A phenylalanine on a helix of the endoribonuclease YbeY, from Alphaproteobacteria, offers a binder a broad, oily ring to gather around. Here YbeY is the target of a 64-residue minibinder. All structures and binding outcomes below come from computational prediction, and none has been measured.

Target sequence: MITVELQTVCPDWPQDQGHPLAERCAAILGAEMPEVSGVIALRLTDDTELQALNKSFRGKDTPTNVLSFPADPFSTPPGEDLFLGDIAIAYGVCAREAEARAFPLDRHLAHLILHGFLHLLGYDHQSDADAAVMEDLEATLMDRLGYGNPYAGDEASS

Starting binder: MLTEEQKVAIAYDYFMRAVIYGEIPKSDEEEKEIIKKFLEEVGITDFEAGRKHIKEIREKGAKA

Co-folded model of the target and the binder:
């Protein structure tokens, strides 16, 4: 069972939509991967915070839409539910990306949440093969949420 | 018994979450103080070696 602990720190996020969406994402992921369990901390924040975090942890002084911080298993105290890690999502980048693709904000937020979840589980997209695996999972999870494939219309290419 | 590698990984997780939920360091000096605190908490006394190892973990840790 995957549990999400949500914190919304940027007032631009719709106040009542983040938590129900995060719970739906966790439930769908748990159904697809019943062997996975643990706690995820999700932080809905702004571009300034994501830019500062991106600079601090990745050396890139620019906003990004989502950052995932996988936790080391030894950091979870014995007898407690496994802590999988932290996710931070920037409102401004998320909203601009949704608008550019003509998606509702909740649809794009769901994709970024699931993308972050998969990173905490060890998926990445550094090679084409890894990217294909991760993107296929994202598409499956998004379809189960009722949002359709986030990569629909993308060409299979570089 | 925890290895030195495991201790450093725990100290990094403490530092990472302190930055995420606290105040992002405004200088290299402030960052060094925060890292030193968590290295001490896990029993690491060679702070230069510990900071170098934390830097290596950090560059691989956050995913976009």
């Amino acid at each position: 069972m995957i549990t999400v602990e949500l914190q919304t720190v940027c007032p631009d996020w719709p106040q009542d939509q983040g938590h129900p969406l995060a719970e739906r994402c966790a439930a769908i992921l748990g159904a697809e991967m019943p062997e996975v369990s643990g706690v995820i901390a999700l932080r809905l924040t702004d571009d300034t915070e994501l830019q500062a975090l991106n600079k601090s942890f990745r050396g890139k002084d620019t906003p990004t839409n989502v950052l995932s911080f996988p936790a080391d298993p030894f950091s979870t105290p014995p007898g407690e539910d496994l802590f999988l890690g932290d996710i931070a999502i920037a409102y401004g980048v998320c909203a601009r990306e949704a608008e550019a693709r003509a998606f509702p904000l909740d649809r794009h937020l769901a994709h970024l949440i699931l993308h972050g979840f998969l990173h905490l589980l060890g998926y990445d997209h550094q090679s084409d093969a890894d990217a294909a695996v991760m993107e296929d999972l994202e598409a499956t999870l998004m379809d189960r949420l009722g949002y359709g494939n986030p990569y629909a219309g993308d060409e299979a290419s570089s | 018994m925890l290895t030195e590698e495991q201790k450093v990984a725990i100290a990094y997780d403490y530092f990472m979450r302190a930055v995420i939920y606290g105040e992002i360091p405004k200088s290299d000096e402030e960052e060094k103080e925060i890292i030193k605190k968590f290295l001490e908490e896990v029993g690491i006394t060679d702070f230069e070696a510990g900071r170098k190892h934390i830097k290596e973990i950090r560059e691989k840790g956050a995913k976009a």

That ring is the target's Phe57. The binder's first helix lies across it, while the binder's tail reaches target His115, His119 and His125. Each step mutates the parent sequence, meaning the best design so far, and mutations are carried forward only when the variant improves on it.

## Step 1: I24R and R58K

With I24R and R58K, the design is predicted to bind more tightly. In a binder loop, Ile24 rested against target Ala52, whereas Arg24 forms a salt bridge with target Glu49. In the binder's third helix, Lys58 stays against target Phe57 and adds a hydrogen bond to the backbone of target Ser56. Either new polar contact could explain the gain, and both mutations enter the parent sequence.

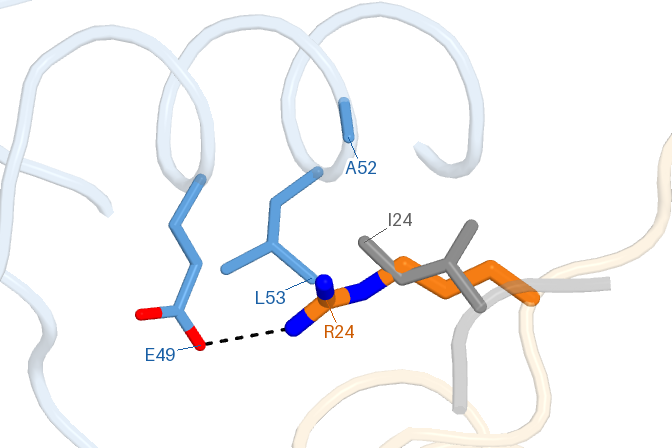
I24R near target Glu49, Ala52 and Leu53, with the old side chain gray, the new one orange and target residues blue. In every panel, a dashed line is a polar contact in that particular model; the text counts only contacts that most of the models share.

## Step 2: D13S and K58E

The D13S and K58E variant is expected to be a much weaker binder. Asp13, in the binder's first helix, hydrogen bonds to target Ser75 and the backbone of target Asp72, but the shorter serine hardly reaches them. Binder Glu58 still meets target Phe57 but loses the bond to Ser56. Giving up hydrogen bonds in both places probably accounts for the drop.

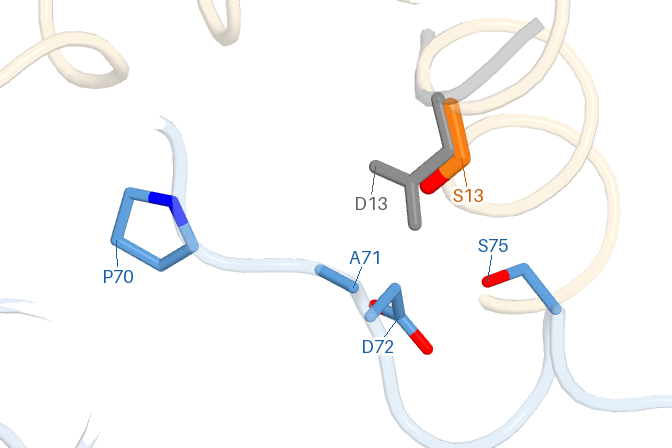
D13S beside target Asp72 and Ser75.

## Step 3: R24L and A62Y

R24L and A62Y give a design predicted to bind far more weakly. Binder Leu24 trades the salt bridge with target Glu49 for a nonpolar contact with Ala52. In the binder's tail, Tyr62 touches target Phe57, Arg58 and Phe69, just as alanine did, so the ring finds no new partner and may crowd the spot.

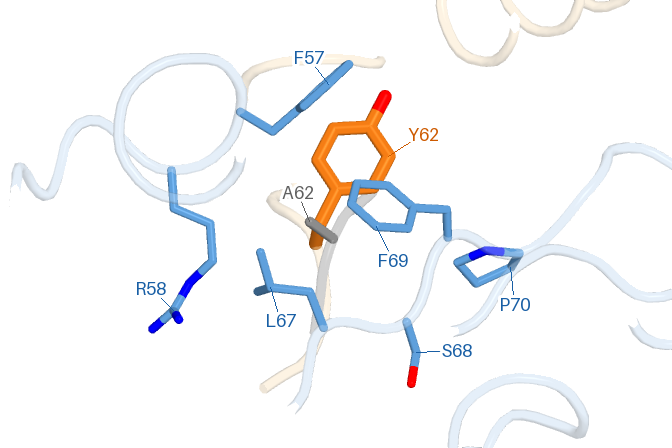
A62Y among target Phe57, Arg58 and Phe69.

## Step 4: Q6S and Y12E

After Q6S and Y12E, a much weaker binder is expected. In the first helix of the parent sequence, Gln6 leans on target Phe74 and Tyr12 grazes target Phe57. The variant cannot be placed reliably, so its contacts are unknown. Shortening one side chain and putting a charge beside an aromatic ring could both be costly.

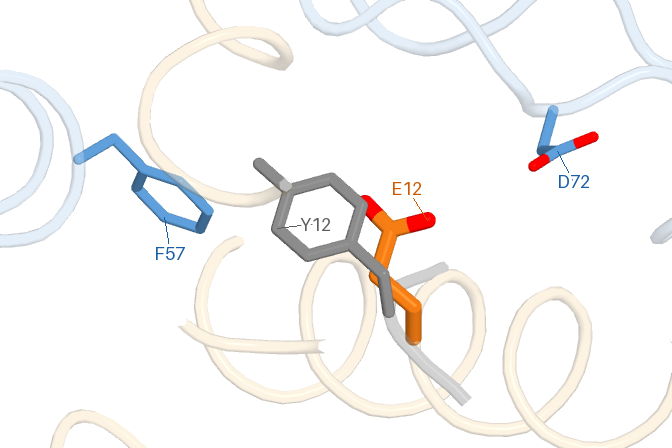
Y12E with target Phe57 and Asp72.

## Step 5: R17Y and A62L

Carrying R17Y and A62L, the binder is predicted to bind far more weakly. Its position on the target becomes uncertain. Arg17, in the binder's first helix, had lain against target Phe83 and paired with Asp86, a salt bridge that tyrosine cannot make. Leucine may also be too bulky for the niche of binder Ala62.

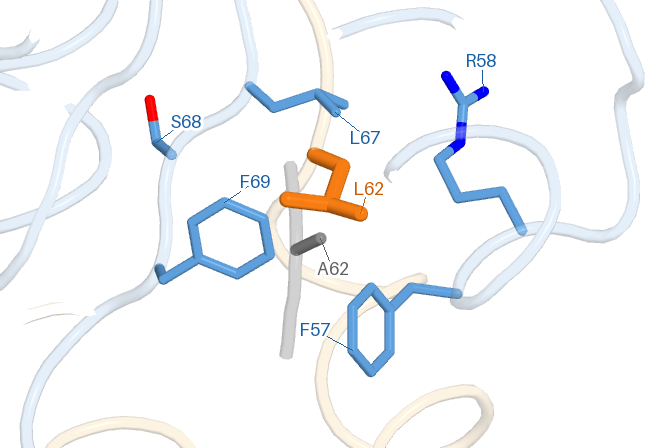
A62L near target Phe57, Arg58 and Phe69.

## Step 6: I34L and A64N

I34L and A64N yield what is expected to be a stronger binder. The binder's terminal residue keeps its backbone hydrogen bonds to target His115, His119 and His125. Its new amide side chain also lies against target Arg58 and bonds to target Thr64 and the Val66 backbone, while binder Lys63 gains contact with target Pro70.

Position 34, in the binder's second helix, has no lasting target contact before or after. Asn64 is therefore the likelier contributor, though the step does not separate them. Both mutations are kept.

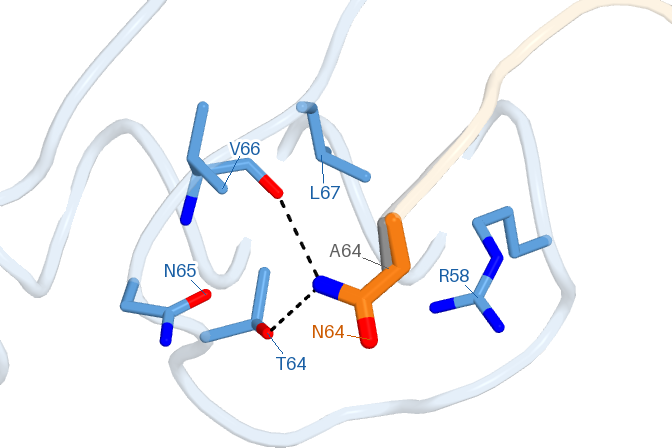
A64N with target Arg58, Thr64 and Val66.

## Step 7: M16A and H53E

The design with M16A and H53E is predicted to bind more tightly. In the binder's first helix, Met16 touched target Phe57 and Phe69, while Ala16 touches only Phe57. Binder position 53, in the third helix, stays off the interface either way. The contacts do not explain this gain, but both mutations join the parent sequence.

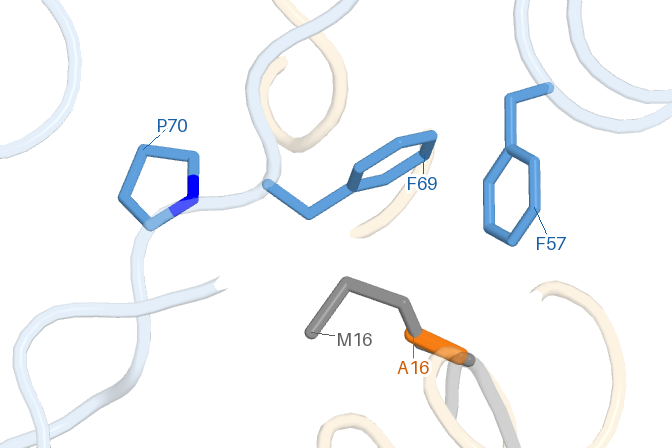
M16A beside target Phe57 and Phe69.

## Step 8: A9I and D13E

A9I with D13E is expected to make a much weaker binder. No dependable arrangement of the complex emerges. In the first helix of the parent sequence, Ala9 sits against target Asp72, and Asp13 bonds to that residue's backbone and to target Ser75. Glutamate preserves the charge, but both replacements are larger, which suggests a problem of fit.

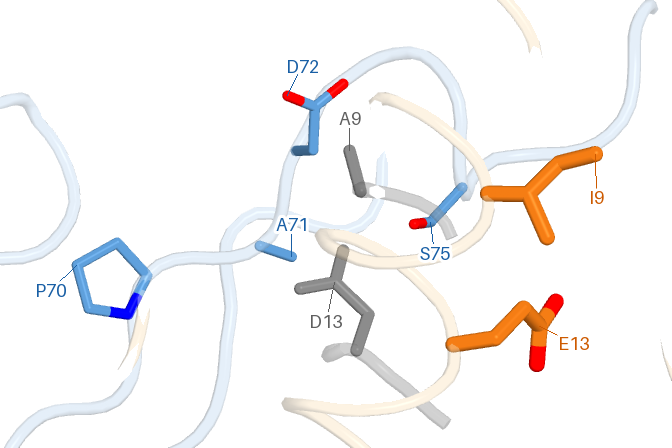
D13E and A9I, laid onto the earlier design's pose, near target Asp72 and Ser75.

## Step 9: I20W and A62K

With I20W and A62K, the design is predicted to bind much more weakly. Ile20, in the binder's first helix, contacts target Phe69 and Asp86, and tryptophan spreads further, to Leu53, Phe57, Leu67, Ile87 and Ala88. However, binder Lys62 leaves target Arg58 and Phe69 and only skims Phe57.

Binder Tyr12, Arg17 and Tyr21 also lose their packing against target Phe57, Asp86 and Arg43, respectively. A wider footprint at one position seems not to make up for a disturbed fit elsewhere.

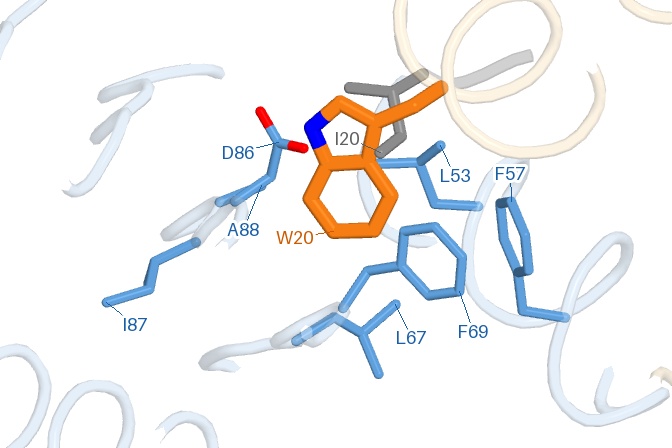
I20W among target Leu53, Phe57, Phe69 and Asp86.

## Step 10: D13N and K63R

D13N and K63R produce a variant expected to be a weaker binder. Binder Asn13 still touches target Ser75, but aspartate's hydrogen bonds are gone. In the binder's tail, Arg63 reproduces lysine's contacts with target Pro70 and His119 and its backbone bond to Ser68. This points toward position 13, where a charged carboxylate may be the better hydrogen bond acceptor.

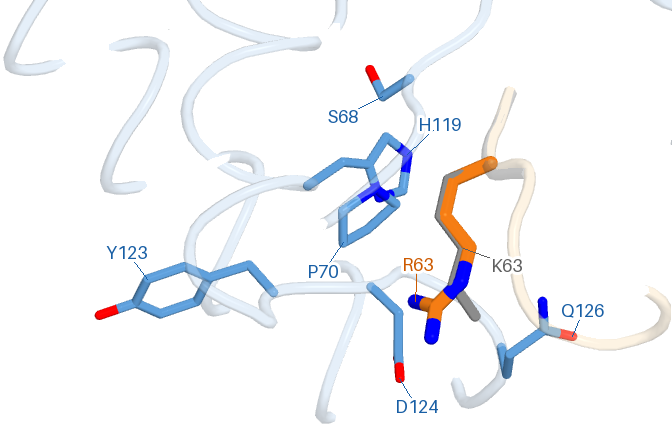
K63R alongside target Ser68, Pro70 and His119.

## Step 11: I10P and N64D

The I10P and N64D variant is predicted to bind more weakly. Binder Asp64 gains a salt bridge with target Arg58 and keeps the backbone bonds to the histidines, but loses asparagine's bonds to target Thr64, Asn65 and Val66. Binder Pro10 retains isoleucine's contact with target Phe74 and adds Ser75, yet proline may strain the first helix. Either mutation could be responsible.

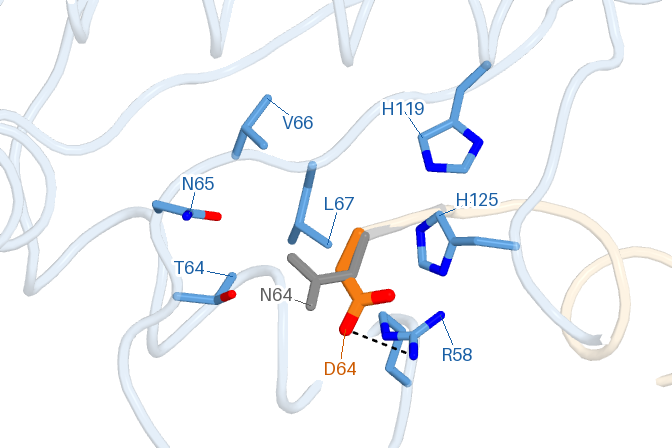
N64D with target Arg58, Thr64, Asn65 and Val66.

## Step 12: F15Y and R17K

From F15Y and R17K, a weaker binder is expected. In the binder's first helix, Tyr15 meets target Phe57 more fully than phenylalanine did. Binder Lys17 keeps the contact with target Phe83 and the salt bridge to Asp86, but no longer nestles against that aspartate. Arginine's flat, broad tip may suit this surface better, although the hydroxyl added at position 15 could also matter.

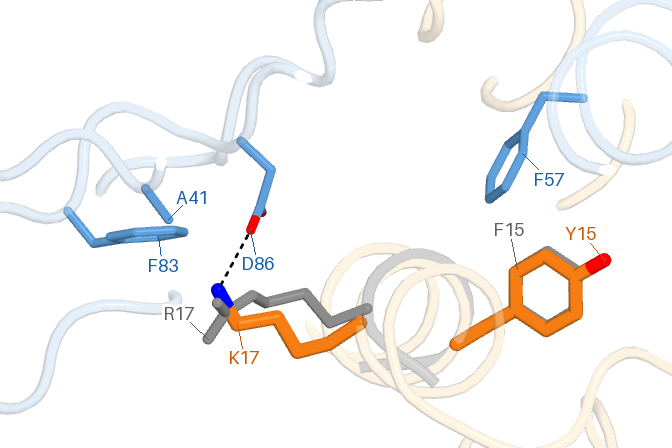
R17K and F15Y with target Phe57, Phe83 and Asp86.

## Step 13: I10N and K63N

Given I10N and K63N, the design is predicted to bind more weakly. Binder Asn10 leaves target Phe74 and hydrogen bonds to Ser75. Binder Asn63 holds the backbone bond to target Ser68 and the contact with His119, but loses Pro70. The new hydrogen bond apparently does not repay the lost nonpolar packing.

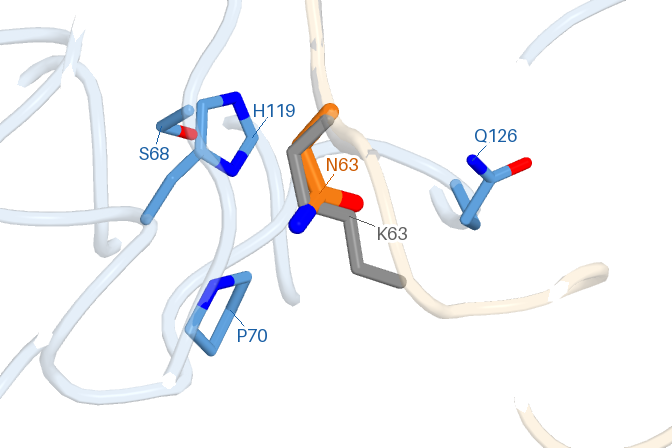
K63N near target Ser68, Pro70 and His119.

## Step 14: D13N and I20R

Combining D13N with I20R is expected to give a far weaker binder. The modelled complex is too uncertain to supply contacts. D13N accompanied a smaller loss in step 10, which suggests an added cost from replacing binder Ile20 with a long, charged side chain next to target Phe69.

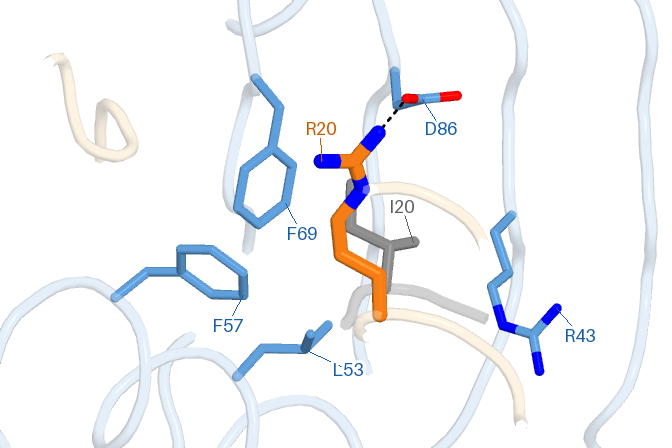
I20R near target Arg43, Phe69 and Asp86.

## Step 15: I10A and R24E

The binder bearing I10A and R24E is predicted to bind more weakly. Its Ala10 touches target Ser75 instead of Phe74, and its Glu24 exchanges the salt bridge with target Glu49 for a hydrogen bond to Ser56. Binder Tyr14 gains a bond to the target's Ser75 backbone. Uncovering Phe74 and bringing a like charge toward Glu49 plausibly outweigh these additions.

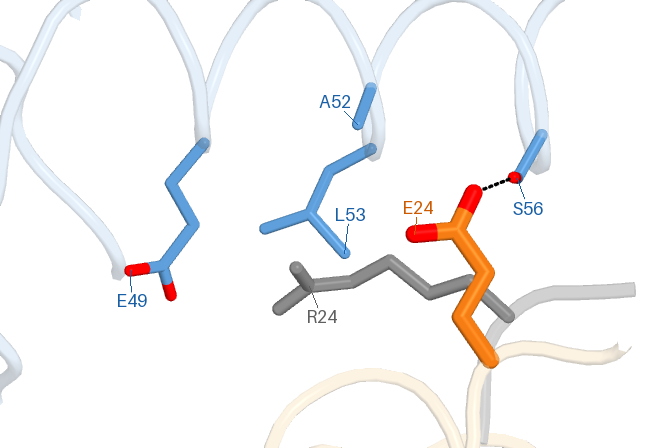
R24E with target Glu49 and Ser56.

## Step 16: A9Q and Y21S

A9Q and Y21S leave a design expected to be a much weaker binder. It has no trustworthy placement on the target. Tyr21, in the binder's first helix, had rested on target Arg43 and hydrogen bonded to Asp86, and serine is probably too short for either role. Glutamine at binder position 9 may also crowd target Asp72.

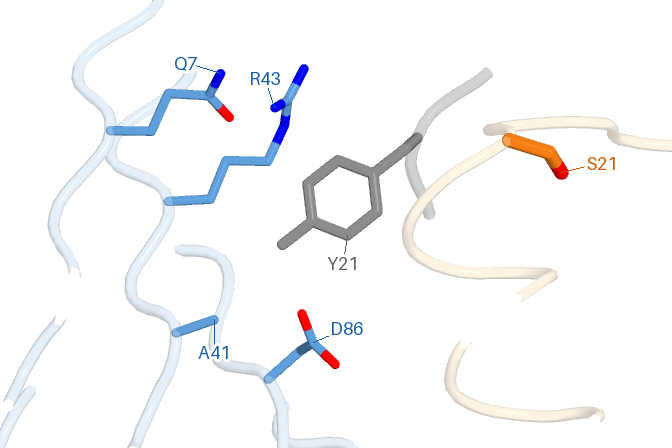
Y21S, laid onto the earlier design's pose, near target Arg43 and Asp86.

## Step 17: I20L and Y21H

With I20L and Y21H, the variant is predicted to bind far more weakly. Binder Leu20 keeps isoleucine's partners and adds target Leu53. Binder His21, however, makes no stable contact, giving up target Arg43 and Asp86, and binder Arg17 loses its packing against Asp86. The thinning of this network is the likeliest cause, though leucine is not cleared.

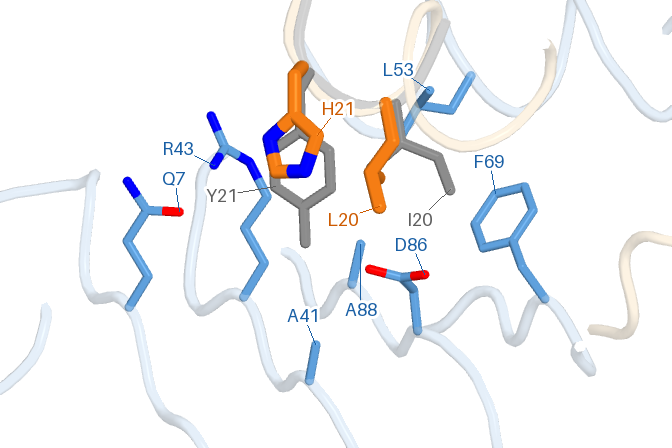
I20L and Y21H with target Arg43, Leu53, Phe69 and Asp86.

## Step 18: R17K and E31D

The R17K and E31D design is expected to be a much weaker binder. Both mutations conserve charge, yet the complex can no longer be modelled with confidence. Binder Lys17 may fit target Asp86 less well, as in step 12. Binder Glu31 lies in the second helix, outside the interface, so the contacts leave the larger drop unexplained.

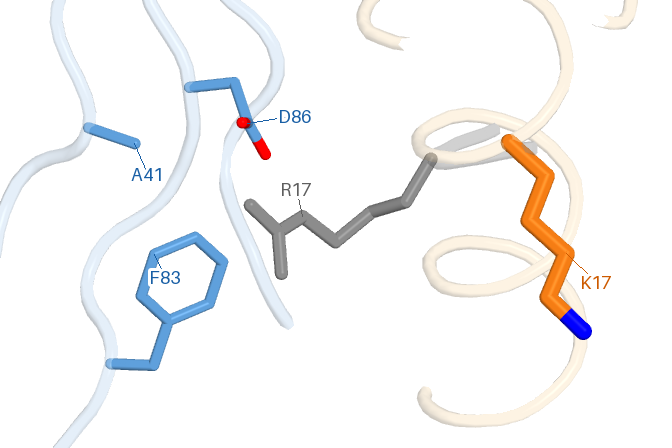
R17K, laid onto the earlier design's pose, beside target Phe83 and Asp86.

## Step 19: A62N and K63G

After A62N and K63G, the design is predicted to bind more weakly. Binder Asn62 keeps target Phe57 but loses Arg58 and Phe69. Binder Gly63 only brushes the target and lacks the backbone bond to Ser68, while binder Asn64 loses its bond to target Val66. Glycine's flexibility may loosen the tail, and asparagine may fit poorly where alanine sat.

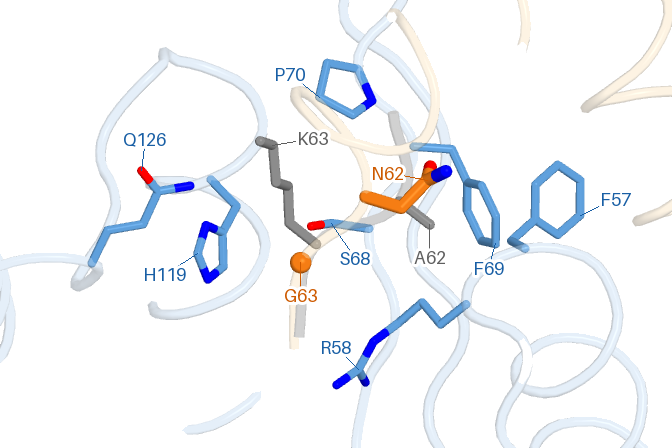
A62N and K63G with target Phe57, Arg58, Ser68 and Phe69.

## The resulting design

The best design is the parent sequence established in step 7, carrying M16A, I24R, I34L, H53E, R58K and A64N. It is predicted to bind far more tightly than the starting binder, and its interface is modelled with confidence.

Final binder: MLTEEQKVAIAYDYFARAVIYGERPKSDEEEKELIKKFLEEVGITDFEAGRKEIKEIKEKGAKN

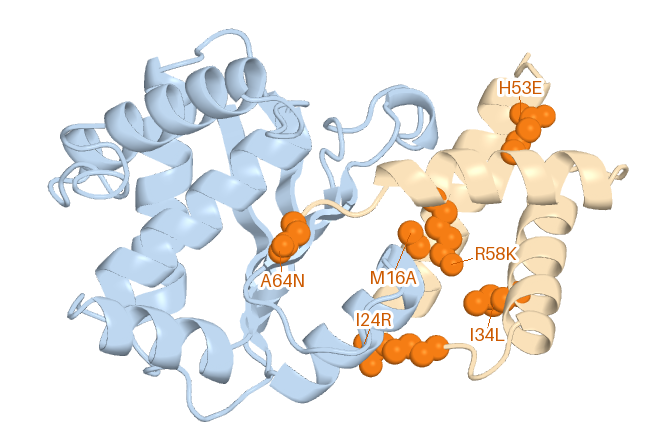
The whole final complex, with the target pale blue, the binder pale orange and side chains that differ from the start as orange spheres.

## What this target wants

Because mutations came in pairs, preferences at single positions are inferences. Along the binder's first helix, the predictions favor medium-sized nonpolar side chains against the target's aromatic rings, with Ile10 on Phe74 and Ile20 on Phe69. Alanine suffices at binder positions 9 and 16, and binder Tyr12, Val19 and Lys58 help cover target Phe57. The favored polar contacts are specific: binder Asp13 for target Ser75 and the Asp72 backbone, binder Arg17 and Tyr21 for target Asp86, and binder Arg24 for target Glu49.

In the binder's tail, the predictions favor a small Ala62, a long Lys63 that reaches target Pro70 while its backbone pairs with Ser68, and a terminal Asn64. That residue bonds to target Thr64, Asn65 and Val66 through its side chain, and to the target's histidines through its backbone.

The predictions argue against enlarging binder positions 9 and 62, placing tryptophan or arginine at 20, or putting glycine at 63. They also counsel care with seemingly conservative swaps at 13, 17, 21 and 64, where a similar charge or shape may not preserve the contacts.